# Exploring a minibinder for an EthD family reductase

The target is an EthD family reductase from Polyangium, or possibly one domain of it. The site spans a helical stretch of its surface and the loop and strand that follow.

Target sequence: MYRVTILYPHAEGKRFDLDYYVQKHVPMVRALLGPFGLRSAEVAEGLPRNGAPPPFVVIASMTFDSLEDFQRGMAQHGRQINEDLPSYTDMKPTFQVSRIL

Starting minibinder, 89 residues: GFEYEVIVPSKIDLEKKREEIAEKAEEVLREIEEDEDVLAFMLFIVPTPKGSLIAIQFVSKKSEEEVKAKFREYAERLLKIIKEFAASQ

Predicted complex (target, then binder):
């Protein structure tokens, strides 16, 4: 099983519209990628520690049975998913694919 | 957004060589990573009966007029490296 992680790094002066992300963007991603083997999607809000901002303001995770299915879903719908990014943030996300052990 | 697609004929599944391809493309990938005009960049490599489908996408808050030439240049540099890698296999 595989995990796709999207990390939105904290940066001074950058914004993240969490309400839009949770209420609009993530439901759209679930609808578009669901037919392509999406098993779960989770959103975690970063919390401050010792008065410092979190390294990432949001970490989102998706789980797929197969990377091939994820890639097919993104080849078909990834344009629409990525085009929505400016609607909720001006942060440049980091993307990581991992195998769940 | 900005999208570029091509099928690259290859004897092998180029996705399984993604890390080797990334090493050869290190300079252009670093330029893209450091470019503040690029909010998102994705390189998709999908196997097909005719070879590997290579799809490249950029997302920006800038207008098409401001960034199209630069993003096309990035995509062309990446595709050249991928095509040369595939030919060397």

All structures and binding effects here come from computation, and none has been measured.

In the starting model, the binder's strands lie against the target's helical stretch, including Q71, M74, R79 and N82. The end of the binder's first helix and the following loop form backbone hydrogen bonds to target K92. Each mutant is built on the best design so far and compared with it, and every replacement is in the binder.

## E3R and E33H

Q: What happens when two glutamates become arginine and histidine?

A: Predicted affinity decreases with E3R and E33H. Binder E3 originally forms a salt bridge with target R79, and binder E33 makes a backbone hydrogen bond to target K92. Arginine may repel R79, but the mutant cannot be placed reliably, and neither replacement is tested alone.

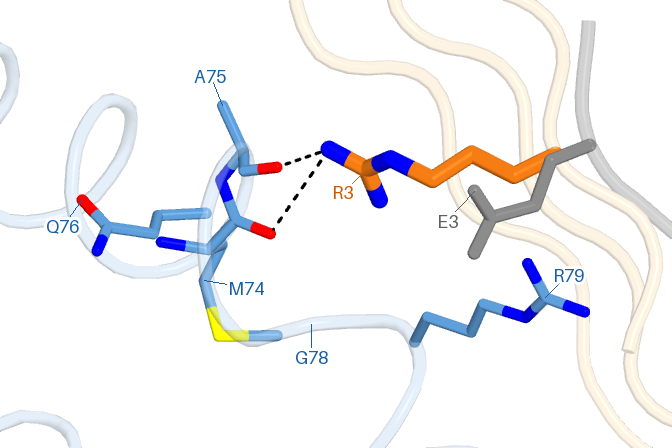
E3R near target M74, A75, Q76, G78 and R79, with the old side chain gray, the new one orange and target residues blue. Throughout, dashed lines are the polar contacts of just the one model drawn; only those that persist from model to model count as bonds in the text.

## E3N and D35K

Q: How does a neutral residue at position 3 fare alongside lysine at 35?

A: E3N with D35K is computed to be unfavorable. Asparagine has no charge to pair with target R79, and lysine adds positive charge to a loop that meets target K92. Either could matter, though the mutant's position is uncertain.

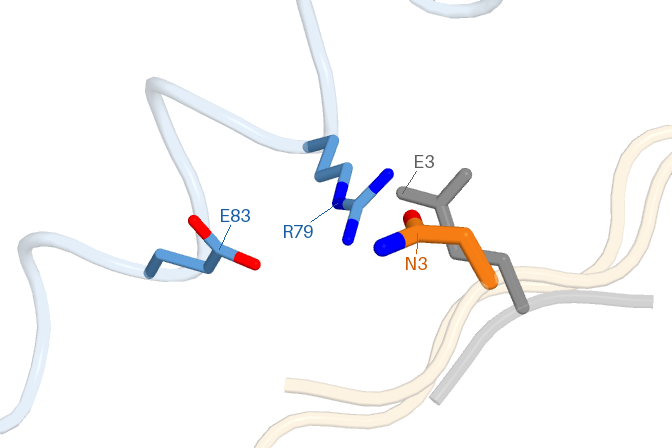
E3N beside target R79 and E83.

## K61R

Q: Can arginine stand in for a loop lysine?

A: Computed binding goes down with K61R. The original lysine rests against target P86. Arginine keeps the charge but has a broader, flatter tip. With no dependable model of the new contacts, the cause stays open.

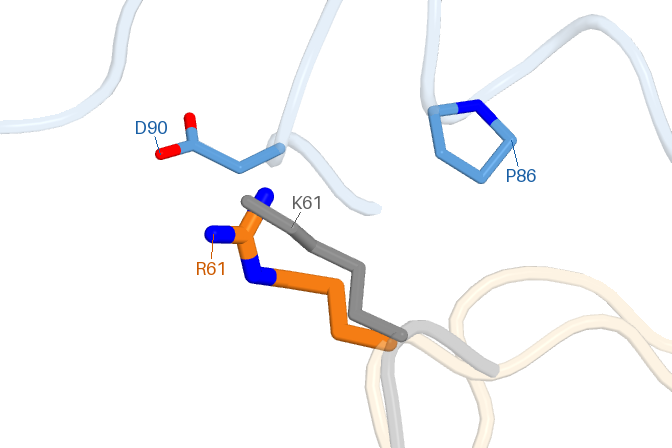
K61R with target P86 and D90.

## V38K and V46I

Q: What if two valines become lysine and isoleucine?

A: V38K with V46I is predicted to be deleterious, so the starting design stays. Binder V38 makes a backbone hydrogen bond to target K92, while V46, on the binder's second strand, touches target Q71. Charge repulsion or crowding is possible, but no trustworthy arrangement emerges to support either.

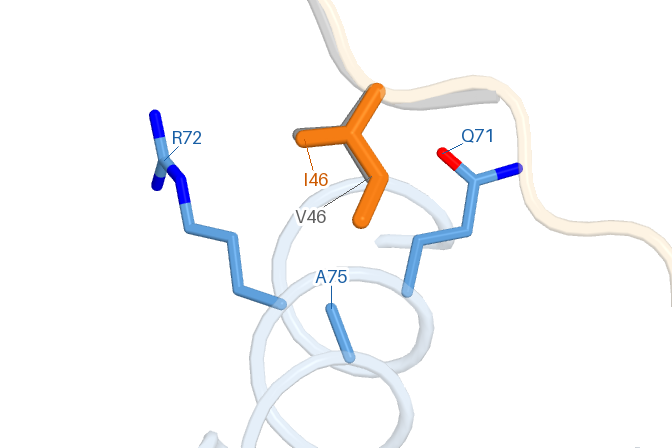
V46I, laid onto the earlier design's pose, near target Q71, R72 and A75.

## E15F and Q57N

Q: What do an aromatic ring on the first helix and a shorter amide on the third strand do?

A: Predicted affinity increases with E15F and Q57N, and both are carried forward. Binder F15 gives up glutamate's hydrogen bond to target Q71 and lies against target E68 and Q71, plausibly covering their carbon stems.

Binder N57 keeps a hydrogen bond to target N82 but loses glutamine's packing and its bond to the target's R79 backbone. Elsewhere, binder M42 gains contact with target G78, and binder V59 with target E83. The credit cannot be divided between the replacements.

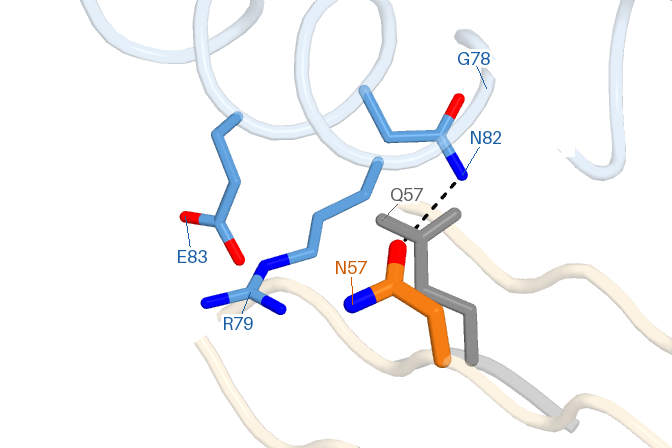
Q57N among target G78, R79, N82 and E83.

## G1E

Q: How does the binder's first position respond to glutamate?

A: G1E is predicted to diminish binding sharply. The glycine makes a backbone hydrogen bond to target E83. The mutant has no reliable placement, but a side chain may crowd this close approach, and an acidic one could also repel E83.

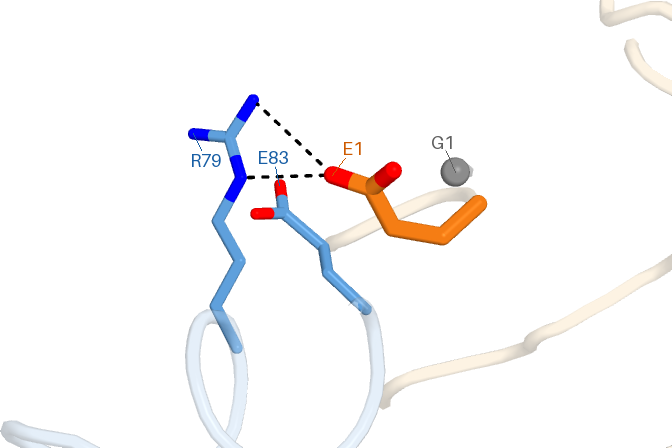
G1E next to target R79 and E83.

## L39N and N57I

Q: What if one strand position turns polar and another nonpolar?

A: Computed binding goes down steeply with L39N and N57I. Binder L39 nestles among target L85, P86, D90 and M91, and binder N57 hydrogen-bonds to target N82. Asparagine offers less hydrophobic surface than leucine, and isoleucine's side chain cannot hydrogen-bond. Both are plausible costs, although the new interface is unresolved.

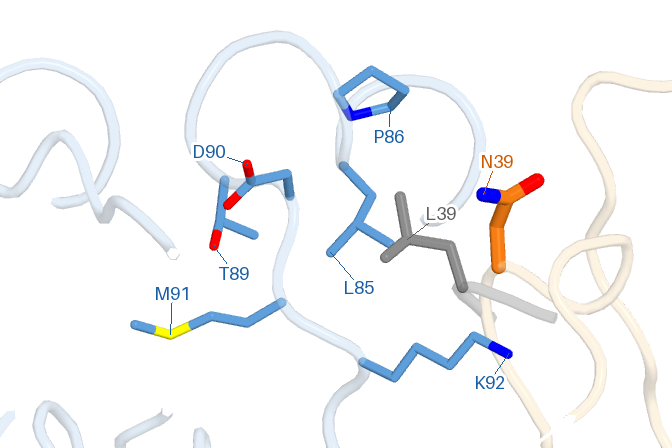
L39N with target L85, P86 and T89 through K92.

## D35Y and F41L

Q: What comes of adding a ring in a loop and removing one from the second strand?

A: D35Y with F41L is computed to be strongly unfavorable. Binder D35 makes a backbone hydrogen bond to target K92, whereas binder F41 only grazes target N82. The replacements might disturb the binder's own shape, but the modelled complex is too uncertain to tell.

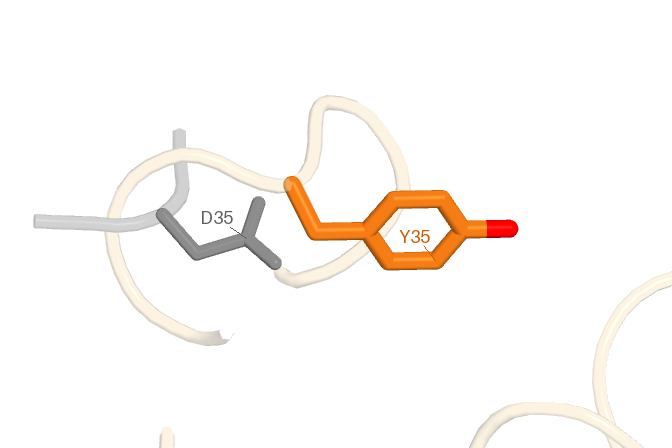
D35Y, with no target residue close enough to be drawn.

## K61F

Q: How does phenylalanine fare at position 61?

A: Predicted affinity decreases with K61F. In the best design so far, binder K61 touches target D90 and sits near the like charge of target R15. Phenylalanine removes that charge and contacts target P86 and D90, while target N82 trades contact with binder A40 for binder M42. These changes do not readily explain the loss.

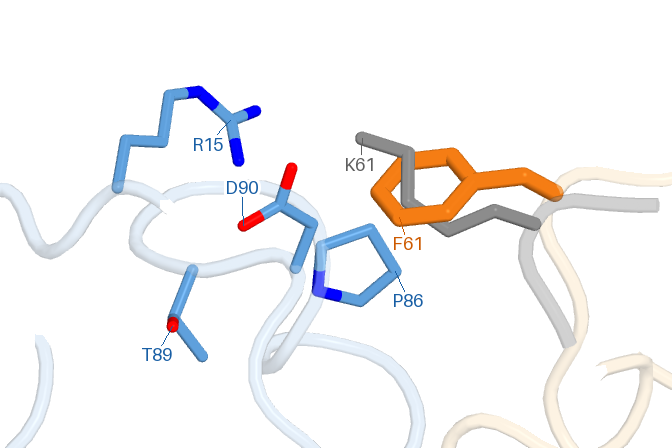
K61F near target R15, P86, T89 and D90.

## K61V

Q: And what about valine there?

A: K61V is predicted to be deleterious. Valine still touches target D90, but the binder shifts, and its M42 gains contact with target N82. Since arginine, phenylalanine and valine all trail lysine, its slender, flexible chain may suit this loop.

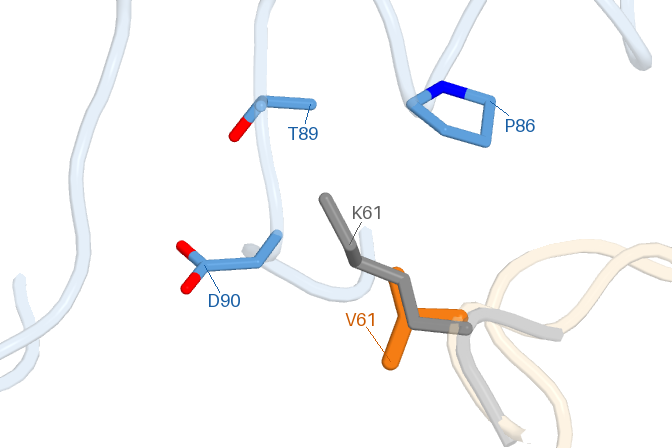
K61V beside target P86, T89 and D90.

## E3K and V8E

Q: What follows from changing two charges on the first strand?

A: Predicted affinity decreases greatly with E3K and V8E. Binder E3 pairs with target R79, though it also lies near the acidic target E83. Binder V8 has no consistent target contact. Lysine could repel R79, or the new glutamate could unsettle the fold, and no credible placement separates these ideas.

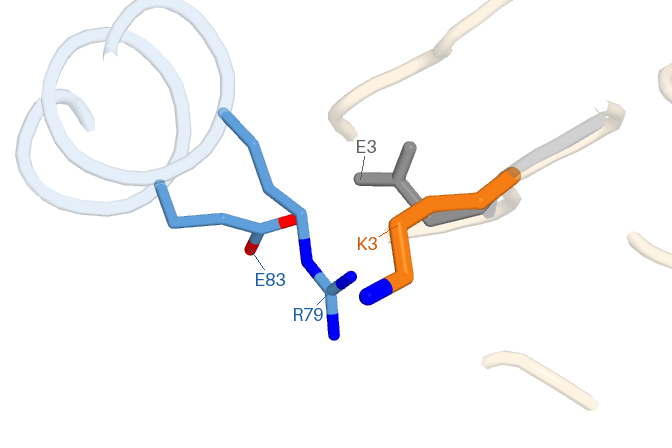
E3K, laid onto the earlier design's pose, with target R79 and E83.

## A40V and A55V

Q: What happens when two strand alanines grow into valines?

A: Computed binding goes up substantially with A40V and A55V, and both are kept. Binder V40 retains alanine's contact with target N82, while binder V55 reaches target A75, where alanine had no steady partner. Valine suits strands and may fill spare room, though neither replacement is isolated.

Binder M42 also gains contact with target N82 and F95, and binder G1 adds a backbone hydrogen bond to target R79. The improvement comes despite losing binder E3's salt bridge to target R79, binder I32's backbone bond to target K92, and binder L39's contact with target P86.

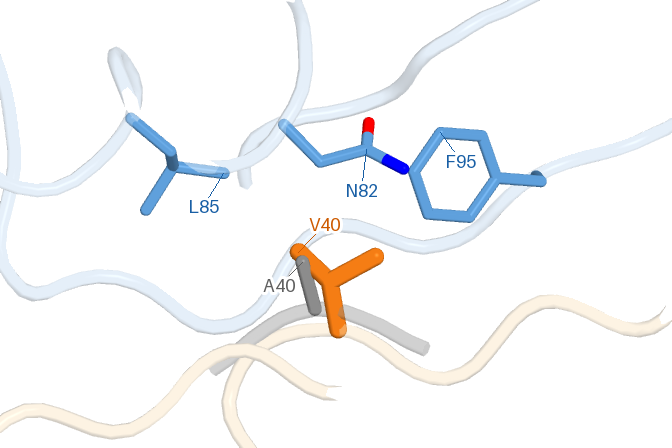
A40V with target N82, L85 and F95.

## E5F and L39V

Q: How does a ring at position 5 combine with a shorter side chain at 39?

A: E5F with L39V is predicted to diminish binding. Binder E5 just brushes target A75, and F5 finds no lasting contact. Binder V39 keeps leucine's contact with target L85 but not K92, so reach may matter. Meanwhile, binder V59 leaves target P86, and binder K61 gains a hydrogen bond to the target's D90 backbone.

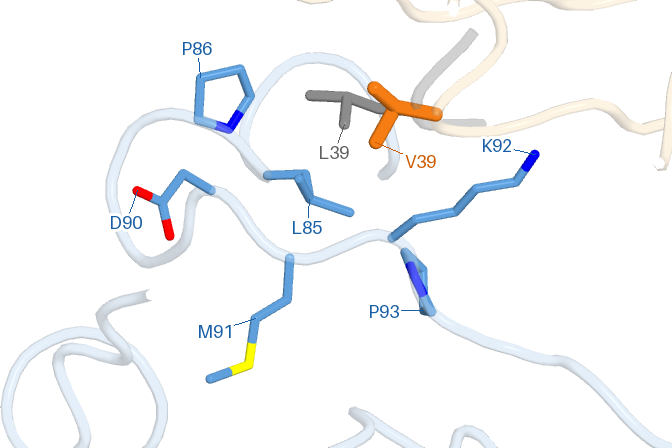
L39V near target L85, P86 and D90 through P93.

## E33Q and L39W

Q: What about tryptophan at 39, together with glutamine at 33?

A: E33Q with L39W is predicted to be roughly neutral, and neither is kept. Tryptophan leaves target L85 but spreads over target P86 and T89 through K92, hydrogen-bonding to the M91 backbone. Binder position 33 loses its backbone bond to target K92, and binder V59 loses target P86. The gains and losses may cancel.

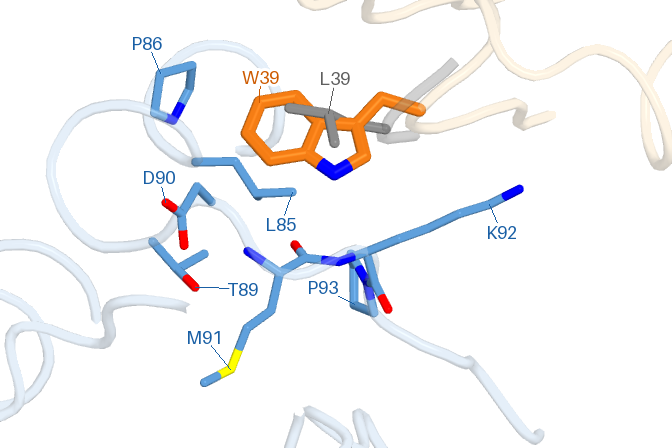
L39W with target L85, P86 and T89 through P93.

## I32H

Q: What does histidine do near the end of the first helix?

A: I32H is predicted to boost binding greatly and is carried forward. Where isoleucine only skims target K92, binder H32 restores a backbone hydrogen bond. Binder N57 also gains a bond to the target's R79 backbone, and binder V59 meets target E83.

In exchange, binder M42 loses target M74 and N82, binder K61 loses target D90, and binder E64 nears the like charge of target E83. This single replacement earns the credit, but because its new bond involves backbone, histidine may act by adjusting how the helix sits.

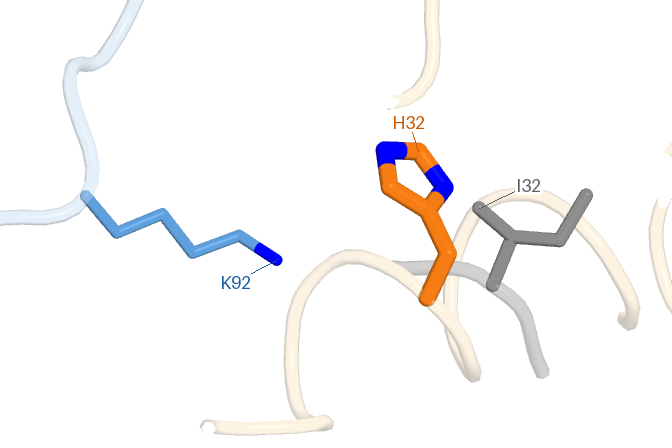
I32H beside target K92.

## F44M and N57H

Q: How do methionine and histidine fare on the strands facing the target's helix?

A: F44M with N57H is computed to be highly unfavorable. Binder M44 touches target Q71, M74 and A75, just as phenylalanine does. Binder H57 leans on target R79, N82 and E83 but lacks asparagine's hydrogen bonds to the R79 backbone and N82. Those lost bonds are a plausible cause, though removing the ring at 44 may contribute.

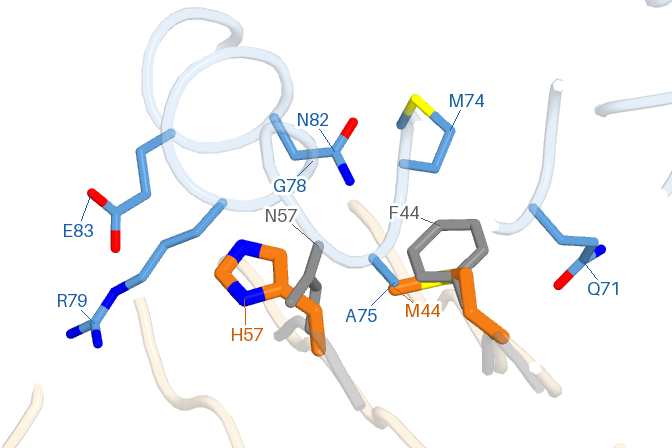
N57H and F44M with target Q71, M74, A75, R79, N82 and E83.

## G1N and L39Q

Q: What is the effect of amides at positions 1 and 39?

A: Computed binding goes down sharply with G1N and L39Q. Binder N1 touches target E83 without glycine's backbone bonds to target R79 and E83. Binder Q39 exchanges leucine's packing against target L85 and K92 for hydrogen bonds to the target's T89 and M91 backbone. These bonds, and added packing by binder V40 and M42, apparently do not offset the losses.

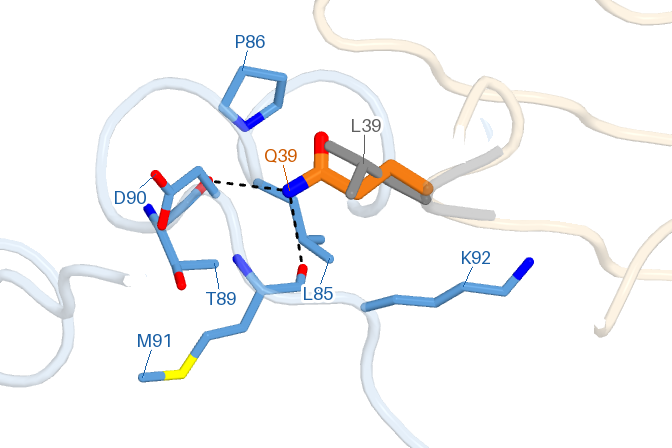
L39Q among target L85, P86 and T89 through K92.

## What this target wants from a binder

The overall best design carries E15F, I32H, A40V, A55V and Q57N. Its predicted binding is far better than the starting design's, and its interface is modelled with confidence.

Final sequence: GFEYEVIVPSKIDLFKKREEIAEKAEEVLREHEEDEDVLVFMLFIVPTPKGSLIVINFVSKKSEEEVKAKFREYAERLLKIIKEFAASQ

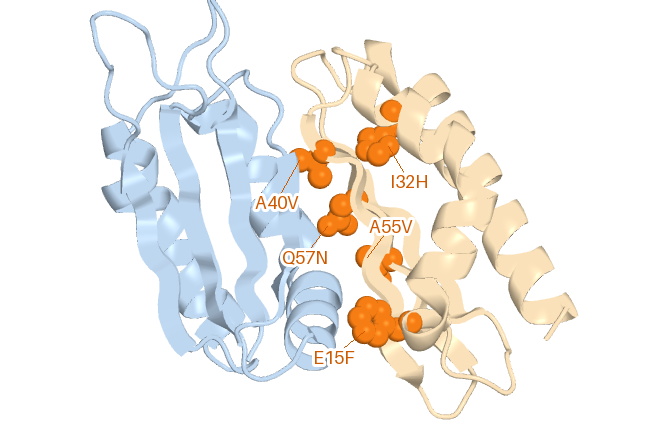
The final complex, with the target pale blue, the binder pale orange and side chains that differ from the start as orange spheres.

The predictions favor a largely hydrophobic binder face. Binder F15, F44, V46 and V55 cover the target's helix from L67 to A75, while binder L39, V40, M42 and V59 meet target residues including N82, L85, P86 and F95. Valines at 40 and 55 are favored as a pair, as is phenylalanine at 15 with asparagine at 57. Position 39 appears to prefer a nonpolar side chain at least as large as leucine, though it is never changed alone.

Around that face, the models favor hydrogen bonds, many involving backbone. Binder G1 bonds to target R79 and E83, binder N57 to target R79 and N82, and binder H32, D35 and V38 to target K92. Single replacements support glycine at 1, histidine at 32 and lysine at 61.

On the weaker evidence of paired replacements, the predictions discourage positive charge at binder position 3, small or polar residues at 39, lysine or tyrosine at 35, and isoleucine or histidine at 57.